Side-chain choices in a nanobody against TorD

Target, the chaperone protein TorD from Pasteurellaceae: MINLTGEERVFLYTWFNNLLGNELSETQLQQYNSGMFQPLFELFKQLGFSNQIHALETALTELKDQPLNYLELAADYAQLFLLDSTSSALPYASAYLEQQQLQDNLQAMDKYLKQYHLAINKQKNEPSDHLCVYLEVLIKLIEQKSLAKQQQFIQQQLLSWLPEFIEKALKIKVKSQFYPQLLQLFFAFIQHDLADKN

Starting nanobody: QVQLQESGGGLVQAGGSLRLSCAASRSISTAINMNWYRQPPGMQRELVATIKRDGSTDYADSVKGRFTISRDRARNTVYLQMNSLKPEDTGVYYCNANYLNREENIVLEYWGQGTQVTVSS

This is the structural model for those sequences.
């Protein structure tokens, strides 16, 4: 079994944050098709995610020879995450938490954002309870090397709503398995990362 | 910013042995993999051997049983032990490594300058 360094964990959470925060661009899809990320996929396989990575590789292969494949992925991304709460799995804590649970989560996030001087992403105009903001806070906690705070944050601020988000997203019909498999890999990785700290 | 420096190449008679070394400027413990490639005269570069982060190894069919890749984390060095050398093993041998790069959030591939191995018949 291999152990990830803090810098490697920051890389992997940044990688997930980038892929889940915006649809995959034509340039990014070409980078995957060229094999640029094959060593990263190999690392995930060595971590125990061979099934999820094989499924992701299959989805990329199926897209490789399709005309306008990046537009198909952009449509999938919009269907999964960008429509309304009936049609999409909105990547916001407020879509899954209510009342005191939501208030406590948002208060904790506000404290972290102030503590780390994180500006809300002004160029994206994302609310402070967007998944990507949670990942930015987690990245800061990893960089500060506070293992107990990292575990507490994952359990209390993320896992309180992330399972419902993932479950809802996986029920939505999309054309490519790329994002469904990415979501499954992401959730499996968070669970693995939490377990290694205990 | 990773530098890889090969050494140990040279001229050897068929049936002989050589040991190649690749010294890395970054910890090899955090490399996703370390590889040896070779480029025979007039041919394309081909993968010869891989050592993965978990220590598992893989080899090209043409060298299985004759070549062994290994590493020494304390010396930050990867080795290729080449036994029972054949004229077909002649070429420039390159060390290769893949790392996660946190600053640019990409996977970076690094190459050494290569070391010549010549096997005379």
């Amino acid at each position: 079994m291999i152990n990830l360094t803090g810098e490697e964990r920051v890389f992997l959470y940044t990688w997930f944050n980038n892929l889940l925060g915006n649809e995959l661009s034509e340039t990014q899809l070409q980078q995957y098709n060229s094999g640029m990320f094959q060593p990263l996929f190999e690392l995930f396989k060595q971590l125990g995610f061979s099934n999820q990575i094989h499924a992701l590789e299959t989805a990329l292969t199926e897209l490789k020879d399709q005309p306008l494949n990046y537009l198909e992925l952009a449509a999938d991304y919009a269907q999964l995450f960008l429509l309304d709460s009936t049609s999409s799995a909105l990547p916001y804590a407020s879509a899954y938490l209510e009342q005191q649970q939501l208030q406590d989560n948002l208060q904790a996030m506000d404290k972290y954002l102030k503590q780390y001087h994180l500006a809300i992403n002004k160029q994206k105009n994302e609310p402070s309870d967007h998944l990507c903001v949670y990942l930015e806070v987690l990245i800061k906690l990893i960089e500060q090397k506070s293992l107990a705070k990292q575990q507490q944050f994952i359990q209390q601020q993320l896992l309180s709503w992330l399972p419902e988000f993932i479950e809802k997203a996986l029920k939505i019909k999309v054309k490519s398995q790329f994002y469904p498999q990415l979501l499954q890999l992401f959730f499996a990785f968070i669970q693995h990362d939490l377990a290694d700290k205990n | 910013q990773v530098q890889l420096q090969e050494s140990g190449g040279g001229l050897v008679q068929a049936g002989g042995s050589l040991r190649l070394s690749c010294a890395a400027s970054r910890s090899i413990s955090t490399a996703i993999n370390m590889n040896w490639y070779r480029q025979p005269p007039g041919m394309q570069r081909e993968l010869v051997a891989t050592i993965k982060r978990d220590g598992s190894t893989d080899y090209a069919d043409s060298v299985k049983g004759r070549f062994t890749i290994s590493r020494d984390r304390a010396r930050n060095t990867v080795y290729l032990q080449m036994n029972s050398l054949k004229p077909e093993d002649t070429g420039v041998y390159y060390c290769n490594a893949n790392y996660l790069n946190r600053e640019e959030n990409i996977v970076l591939e690094y190459w050494g300058q290569g070391t010549q191995v010549t096997v005379s018949s």

The site is mostly helical. The nanobody's CDR1 rests on target Pro39 and Leu43, CDR2 forms salt bridges with target Glu8 and Glu42, and CDR3 covers target Phe11 and reaches Glu143. Numbering is sequential along each chain, not an antibody scheme, and all substitutions are in the nanobody. Every structure and outcome here comes from computation, not experiment. Each mutant is built on, and compared with, the best design so far.

What does p.Leu100Phe do in CDR3?

Prediction: The mutant binds better and becomes the best design so far. Leu100 touches target Glu8 and Phe11; phenylalanine keeps both and adds Leu40 and Leu43, probably because its larger ring fills more of this hydrophobic patch. Nearby, nanobody Arg53 takes over from Ile32 in touching target Leu43.

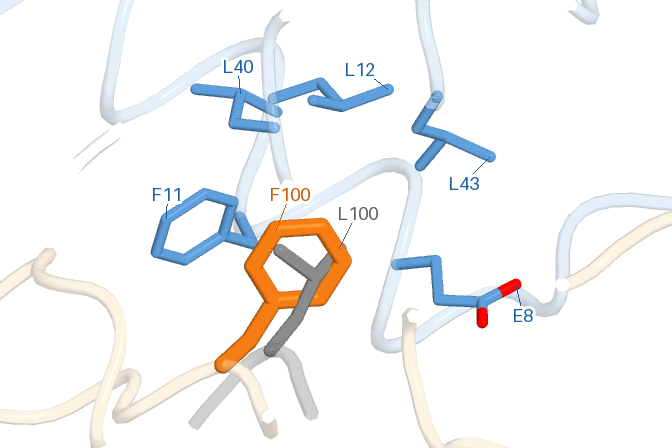
p.Leu100Phe (old side chain gray, new orange) beside target Glu8, Phe11, Leu40 and Leu43 (blue). Here and below, any dashes link polar atoms that lie close in one sampled model; a bond that most other predictions lack is treated as absent in the text.

How does p.Arg53Asp fare in CDR2?

Prediction: The modelled interaction gets much weaker, with no reliable pose. Arg53 pairs with target Glu8, lies against Ile2 and Leu43, and hydrogen-bonds to the Asn3 backbone. Aspartate is shorter and would probably repel Glu8.

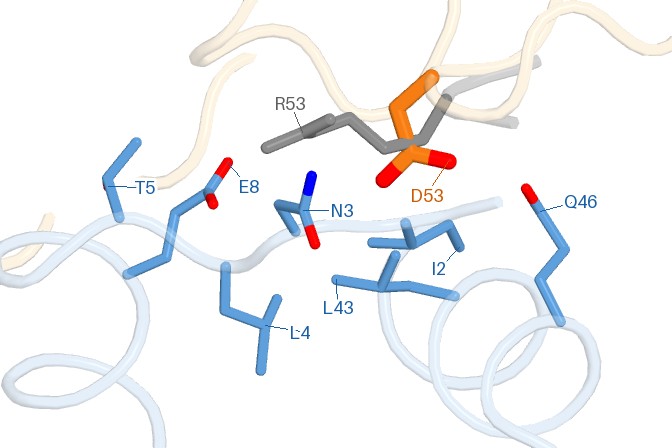
p.Arg53Asp overlaid on the earlier pose, near target Ile2, Asn3, Glu8 and Leu43.

What follows from p.Asp54Ser/p.Arg102His/p.Asn105Asp?

Prediction: The combination is strongly deleterious, leaving the binding mode uncertain. Asp54 touches target Ile2 and Gln46, Arg102 pairs with target Glu143, and Asn105 hydrogen-bonds to target Asn18 and the backbone of Phe11 and Trp15. Histidine is mostly uncharged and aspartate lacks an amide donor, but no single substitution can be blamed.

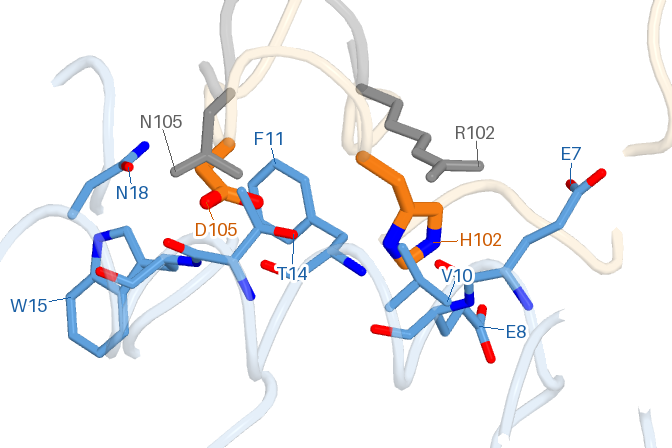
p.Arg102His/p.Asn105Asp overlaid on the earlier pose, near target Val10, Phe11, Trp15 and Asn18.

What is the effect of p.Asn101Glu?

Prediction: It is neutral and is not kept. Either side chain only grazes target Phe11. Nanobody Asn105 loses its contacts with target Phe11 and Asn18, at no evident net cost.

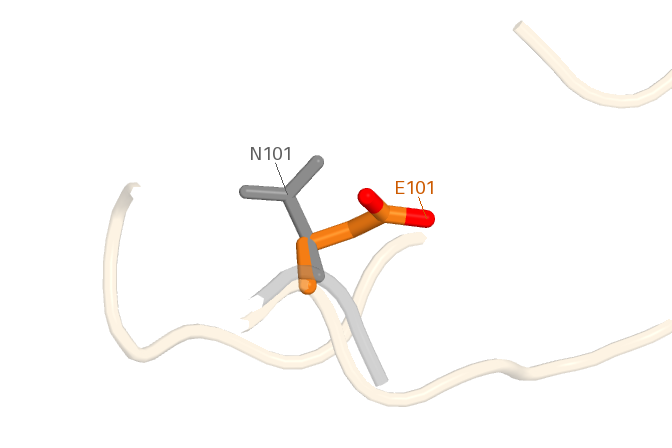
p.Asn101Glu, with no target residue near enough to draw.

How does p.Asn33Phe/p.Phe100Leu/p.Asn101Ser compare?

Prediction: Modelled binding is about the same, so the best design so far stands. Phe33 in CDR1 lies against target Pro39 and Glu42, where asparagine hardly reaches Pro39, and nanobody Ile32 gains contacts too. Leu100 gives up target Leu40, while position 101 stays peripheral. Gains and losses may cancel.

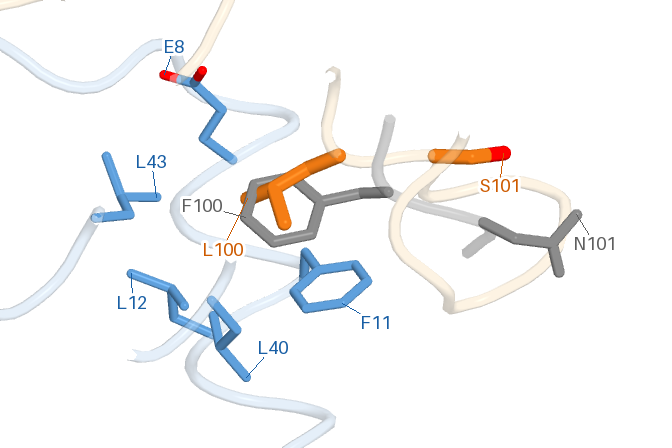
p.Phe100Leu/p.Asn101Ser with target Glu8, Phe11, Leu40 and Leu43.

What happens with p.Lys52Leu/p.Asn101Phe/p.Asn105Leu?

Prediction: The mutant binds far worse and cannot be placed with confidence. Leucine can supply neither the Lys52 salt bridge to target Glu42 nor the side-chain hydrogen bonds of Asn105. Either loss could matter, as could the added bulk at 101.

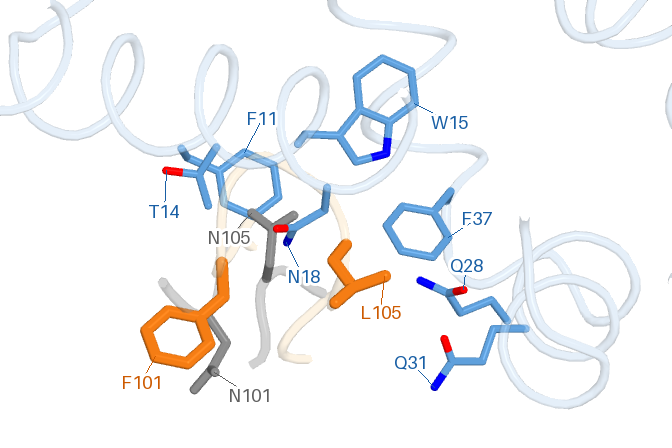
p.Asn101Phe/p.Asn105Leu overlaid on the earlier pose, near target Phe11, Trp15, Asn18 and Phe37.

What does p.Asp54Glu do?

Prediction: It is strongly deleterious, and no dependable pose emerges. Asp54 fits against target Ile2 and Gln46, with a backbone hydrogen bond to the latter. Glutamate keeps the charge, so its extra length or different backbone preferences may be responsible.

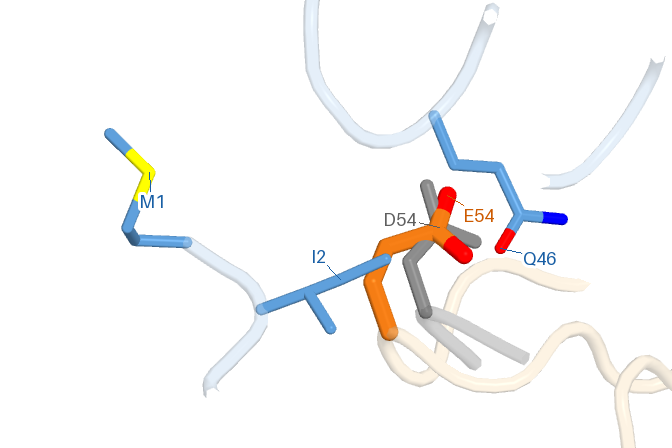
p.Asp54Glu beside target Met1, Ile2 and Gln46.

How does p.Asn101Gln fare?

Prediction: The modelled interaction gets much stronger, making this the best design so far. Glutamine, like asparagine, scarcely meets target Phe11, and nanobody Arg102 loses contact with target Val10. The contacts do not explain the gain.

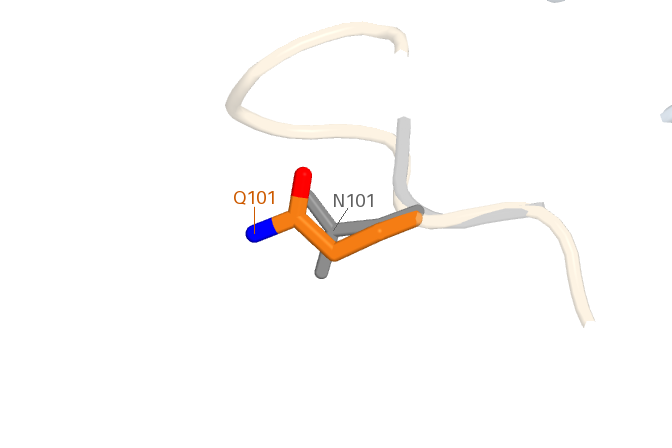
p.Asn101Gln, with no target residue in drawing range.

What follows from p.Asn33Asp/p.Ile106Thr/p.Leu108Ala?

Prediction: The set is beneficial, and all three substitutions are carried forward. Position 33 still just brushes target Pro39, Thr106 touches target Met36 and Phe37 as isoleucine does, and position 108 has no lasting contact. Nanobody Arg53 loses its hydrogen bond to target Asn3. Nothing here accounts for the gain or singles out one substitution.

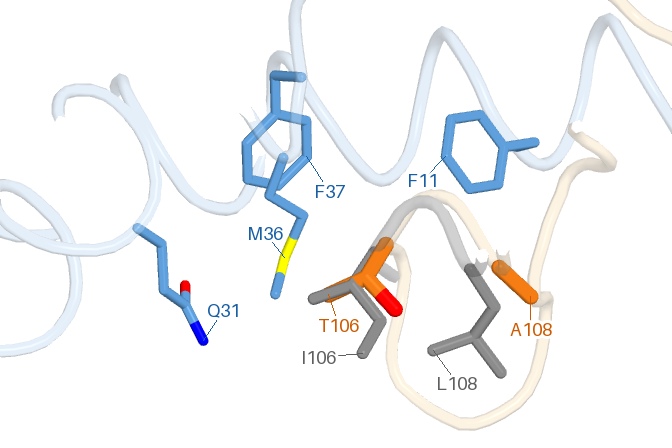
p.Ile106Thr/p.Leu108Ala with target Phe11, Gln31, Met36 and Phe37.

What is the effect of p.Ile32Leu/p.Arg53Thr/p.Asn98Trp?

Prediction: The mutant binds much worse, without a trustworthy pose. Ile32 and Asn98 both sit against target Pro39, where a reshaped or much larger side chain may not fit. Threonine also cannot reproduce the Arg53 salt bridge to target Glu8. These effects cannot be separated.

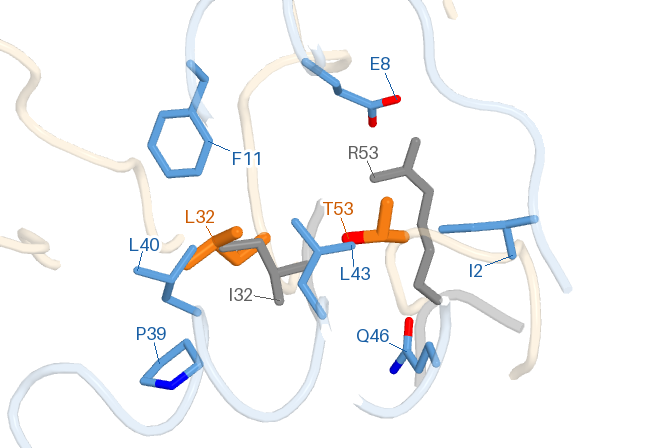
p.Ile32Leu/p.Arg53Thr near target Ile2, Glu8, Pro39 and Leu43.

How does p.Asn98Val compare?

Prediction: Modelled binding weakens sharply, and the pose becomes uncertain. Asn98's only target partner is Pro39, which might seem to suit valine. That contact does not explain the loss; asparagine may help shape the base of CDR3.

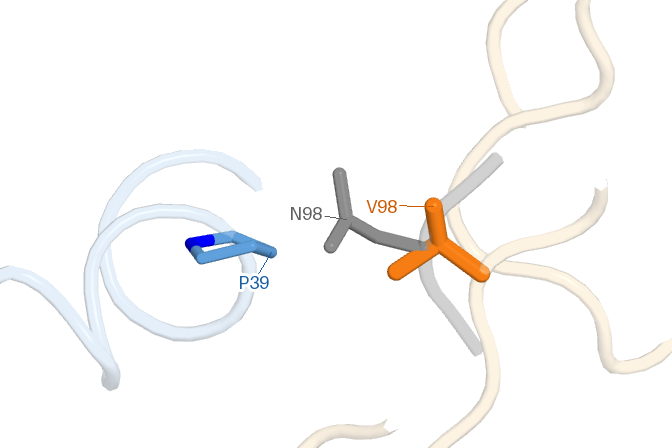
p.Asn98Val beside target Pro39.

What happens with p.Arg53Phe?

Prediction: It is strongly deleterious, with no convincing binding mode. A ring could in principle cover target Ile2 and Leu43, as arginine does, but cannot pair with Glu8. Together with the aspartate result, this suggests that the positive charge matters.

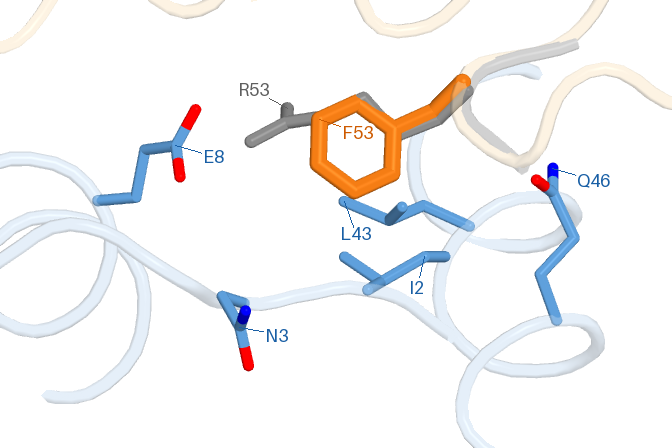
p.Arg53Phe overlaid on the earlier pose, near target Ile2, Glu8, Leu43 and Gln46.

What does p.Arg53Tyr/p.Asp54Thr/p.Val107Phe do?

Prediction: The mutant binds far worse and has no settled pose. Tyr53 lacks the charge to pair with target Glu8, branched Thr54 may disturb the fit at target Gln46, and Phe107 may crowd target Phe37 and Pro39, where valine sits. Losing arginine could alone suffice.

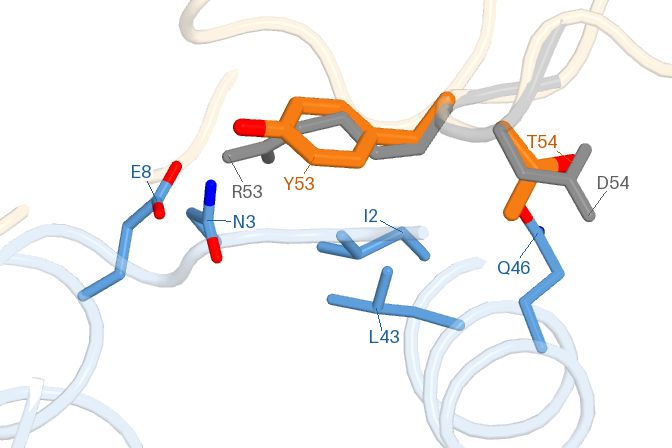
p.Arg53Tyr/p.Asp54Thr overlaid on the earlier pose, near target Ile2, Glu8 and Gln46.

How does p.Asp33Trp/p.Arg53Asp/p.Asp54Ile fare?

Prediction: The modelled interaction is much weaker, and its geometry unresolved. Aspartate replaces the partner of target Glu8, a substitution already predicted to be deleterious alone. Little can therefore be learned about tryptophan near target Pro39 or isoleucine near target Gln46.

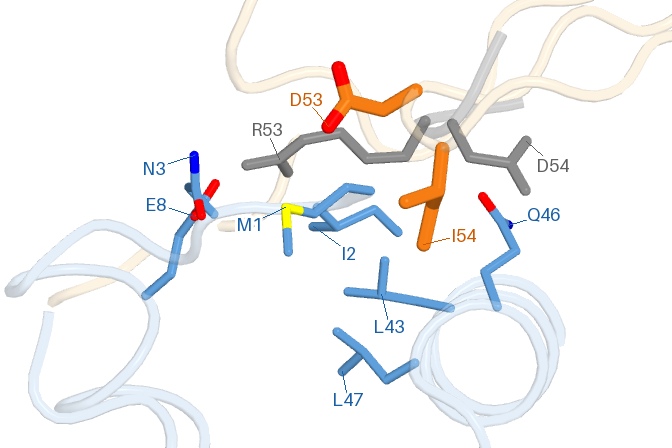
p.Arg53Asp/p.Asp54Ile overlaid on the earlier pose, near target Ile2, Glu8, Gln46 and Leu47.

What follows from p.Asp33Val/p.Arg53Asn/p.Asn105Ser?

Prediction: The combination is strongly deleterious and yields no reliable complex. Asp33 has little contact to lose, but Asn53 cannot form a salt bridge with target Glu8, and Ser105 is probably too short to link target Phe11, Trp15 and Asn18. Their shares are unknown.

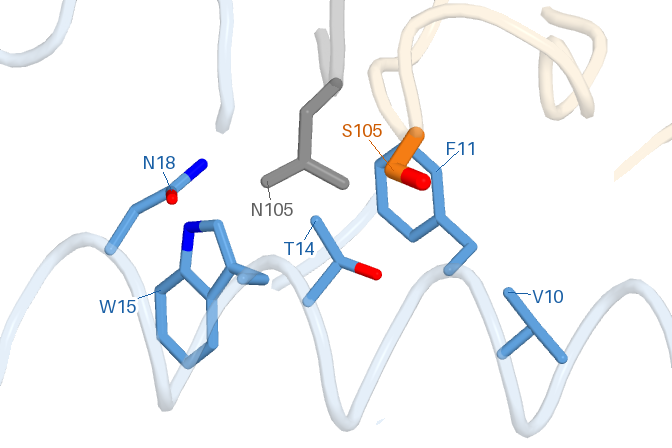
p.Asn105Ser overlaid on the earlier pose, near target Phe11, Thr14, Trp15 and Asn18.

What is the effect of p.Asn105Lys?

Prediction: The mutant binds much worse, again with an uncertain pose. Asn105 nestles against target Phe11, Thr14 and Trp15, where its compact amide can both donate and accept hydrogen bonds. Lysine is long, charged and only a donor, so it probably fits poorly.

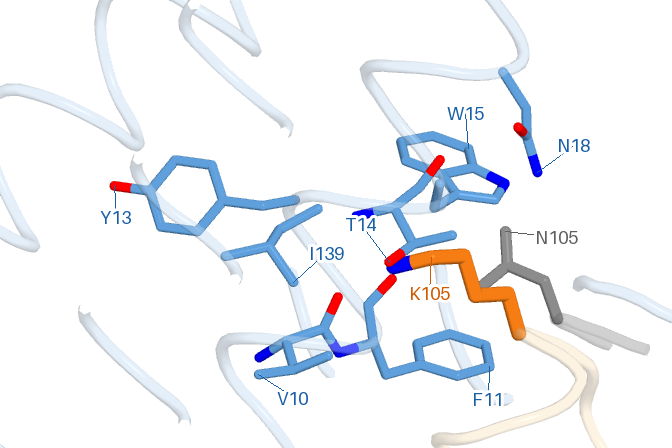
p.Asn105Lys overlaid on the earlier pose, near target Phe11, Thr14, Trp15 and Asn18.

How does p.Gln101Ser compare?

Prediction: The modelled interaction gets far weaker. Both residues make only glancing contact with target Phe11, so the interface offers no explanation. Glutamine may act indirectly, through the conformation of CDR3.

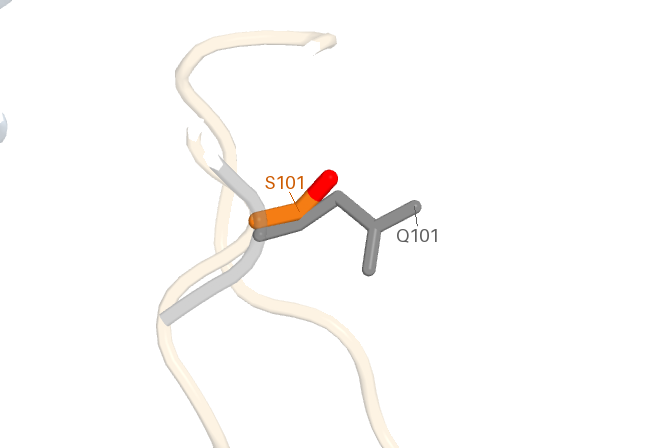
p.Gln101Ser, with no target residue close enough to show.

What happens with p.Thr30His in CDR1?

Prediction: It is deleterious and is not kept. Threonine hardly touches target Glu8, whereas histidine hydrogen-bonds to Glu7, and nanobody Arg53 regains its bond to the target's Asn3 backbone. These contacts do not explain the decline: more hydrogen bonds need not mean better predicted binding.

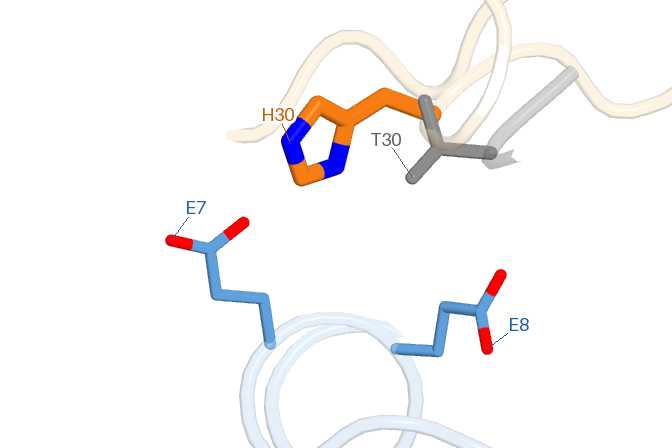
p.Thr30His beside target Glu7 and Glu8.

The best design overall carries p.Asn33Asp/p.Leu100Phe/p.Asn101Gln/p.Ile106Thr/p.Leu108Ala. It has a confidently modelled interface and is predicted to bind far better than the starting nanobody.

Final nanobody: QVQLQESGGGLVQAGGSLRLSCAASRSISTAIDMNWYRQPPGMQRELVATIKRDGSTDYADSVKGRFTISRDRARNTVYLQMNSLKPEDTGVYYCNANYFQREENTVAEYWGQGTQVTVSS

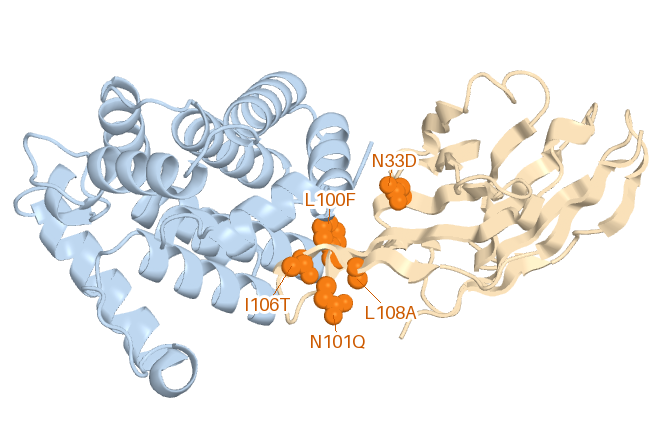
The whole final complex, with the target pale blue, the nanobody pale orange and side chains that differ from the start as orange spheres.

For this target, the predictions favor a hydrophobic center flanked by precise polar contacts. In the nanobody, aromatic Phe100 covers target Phe11, Leu40 and Leu43, while Ile32, Thr106 and Val107 cover target Met36, Phe37 and Pro39. Positive side chains face the target's glutamates: Arg53 at Glu8, Lys52 at Glu42 and Arg102 at Glu143, although only Arg53 is tested alone. Compact polar residues suit the rest, with Asp54 at target Gln46, Asn98 at Pro39 and Asn105 at Phe11, Trp15 and Asn18. Glutamine is preferred at 101 despite minimal contact.

The predictions argue against removing the positive charge at 53, lengthening the side chain at 54 or 105, and placing histidine at 30, valine at 98 or serine at 101.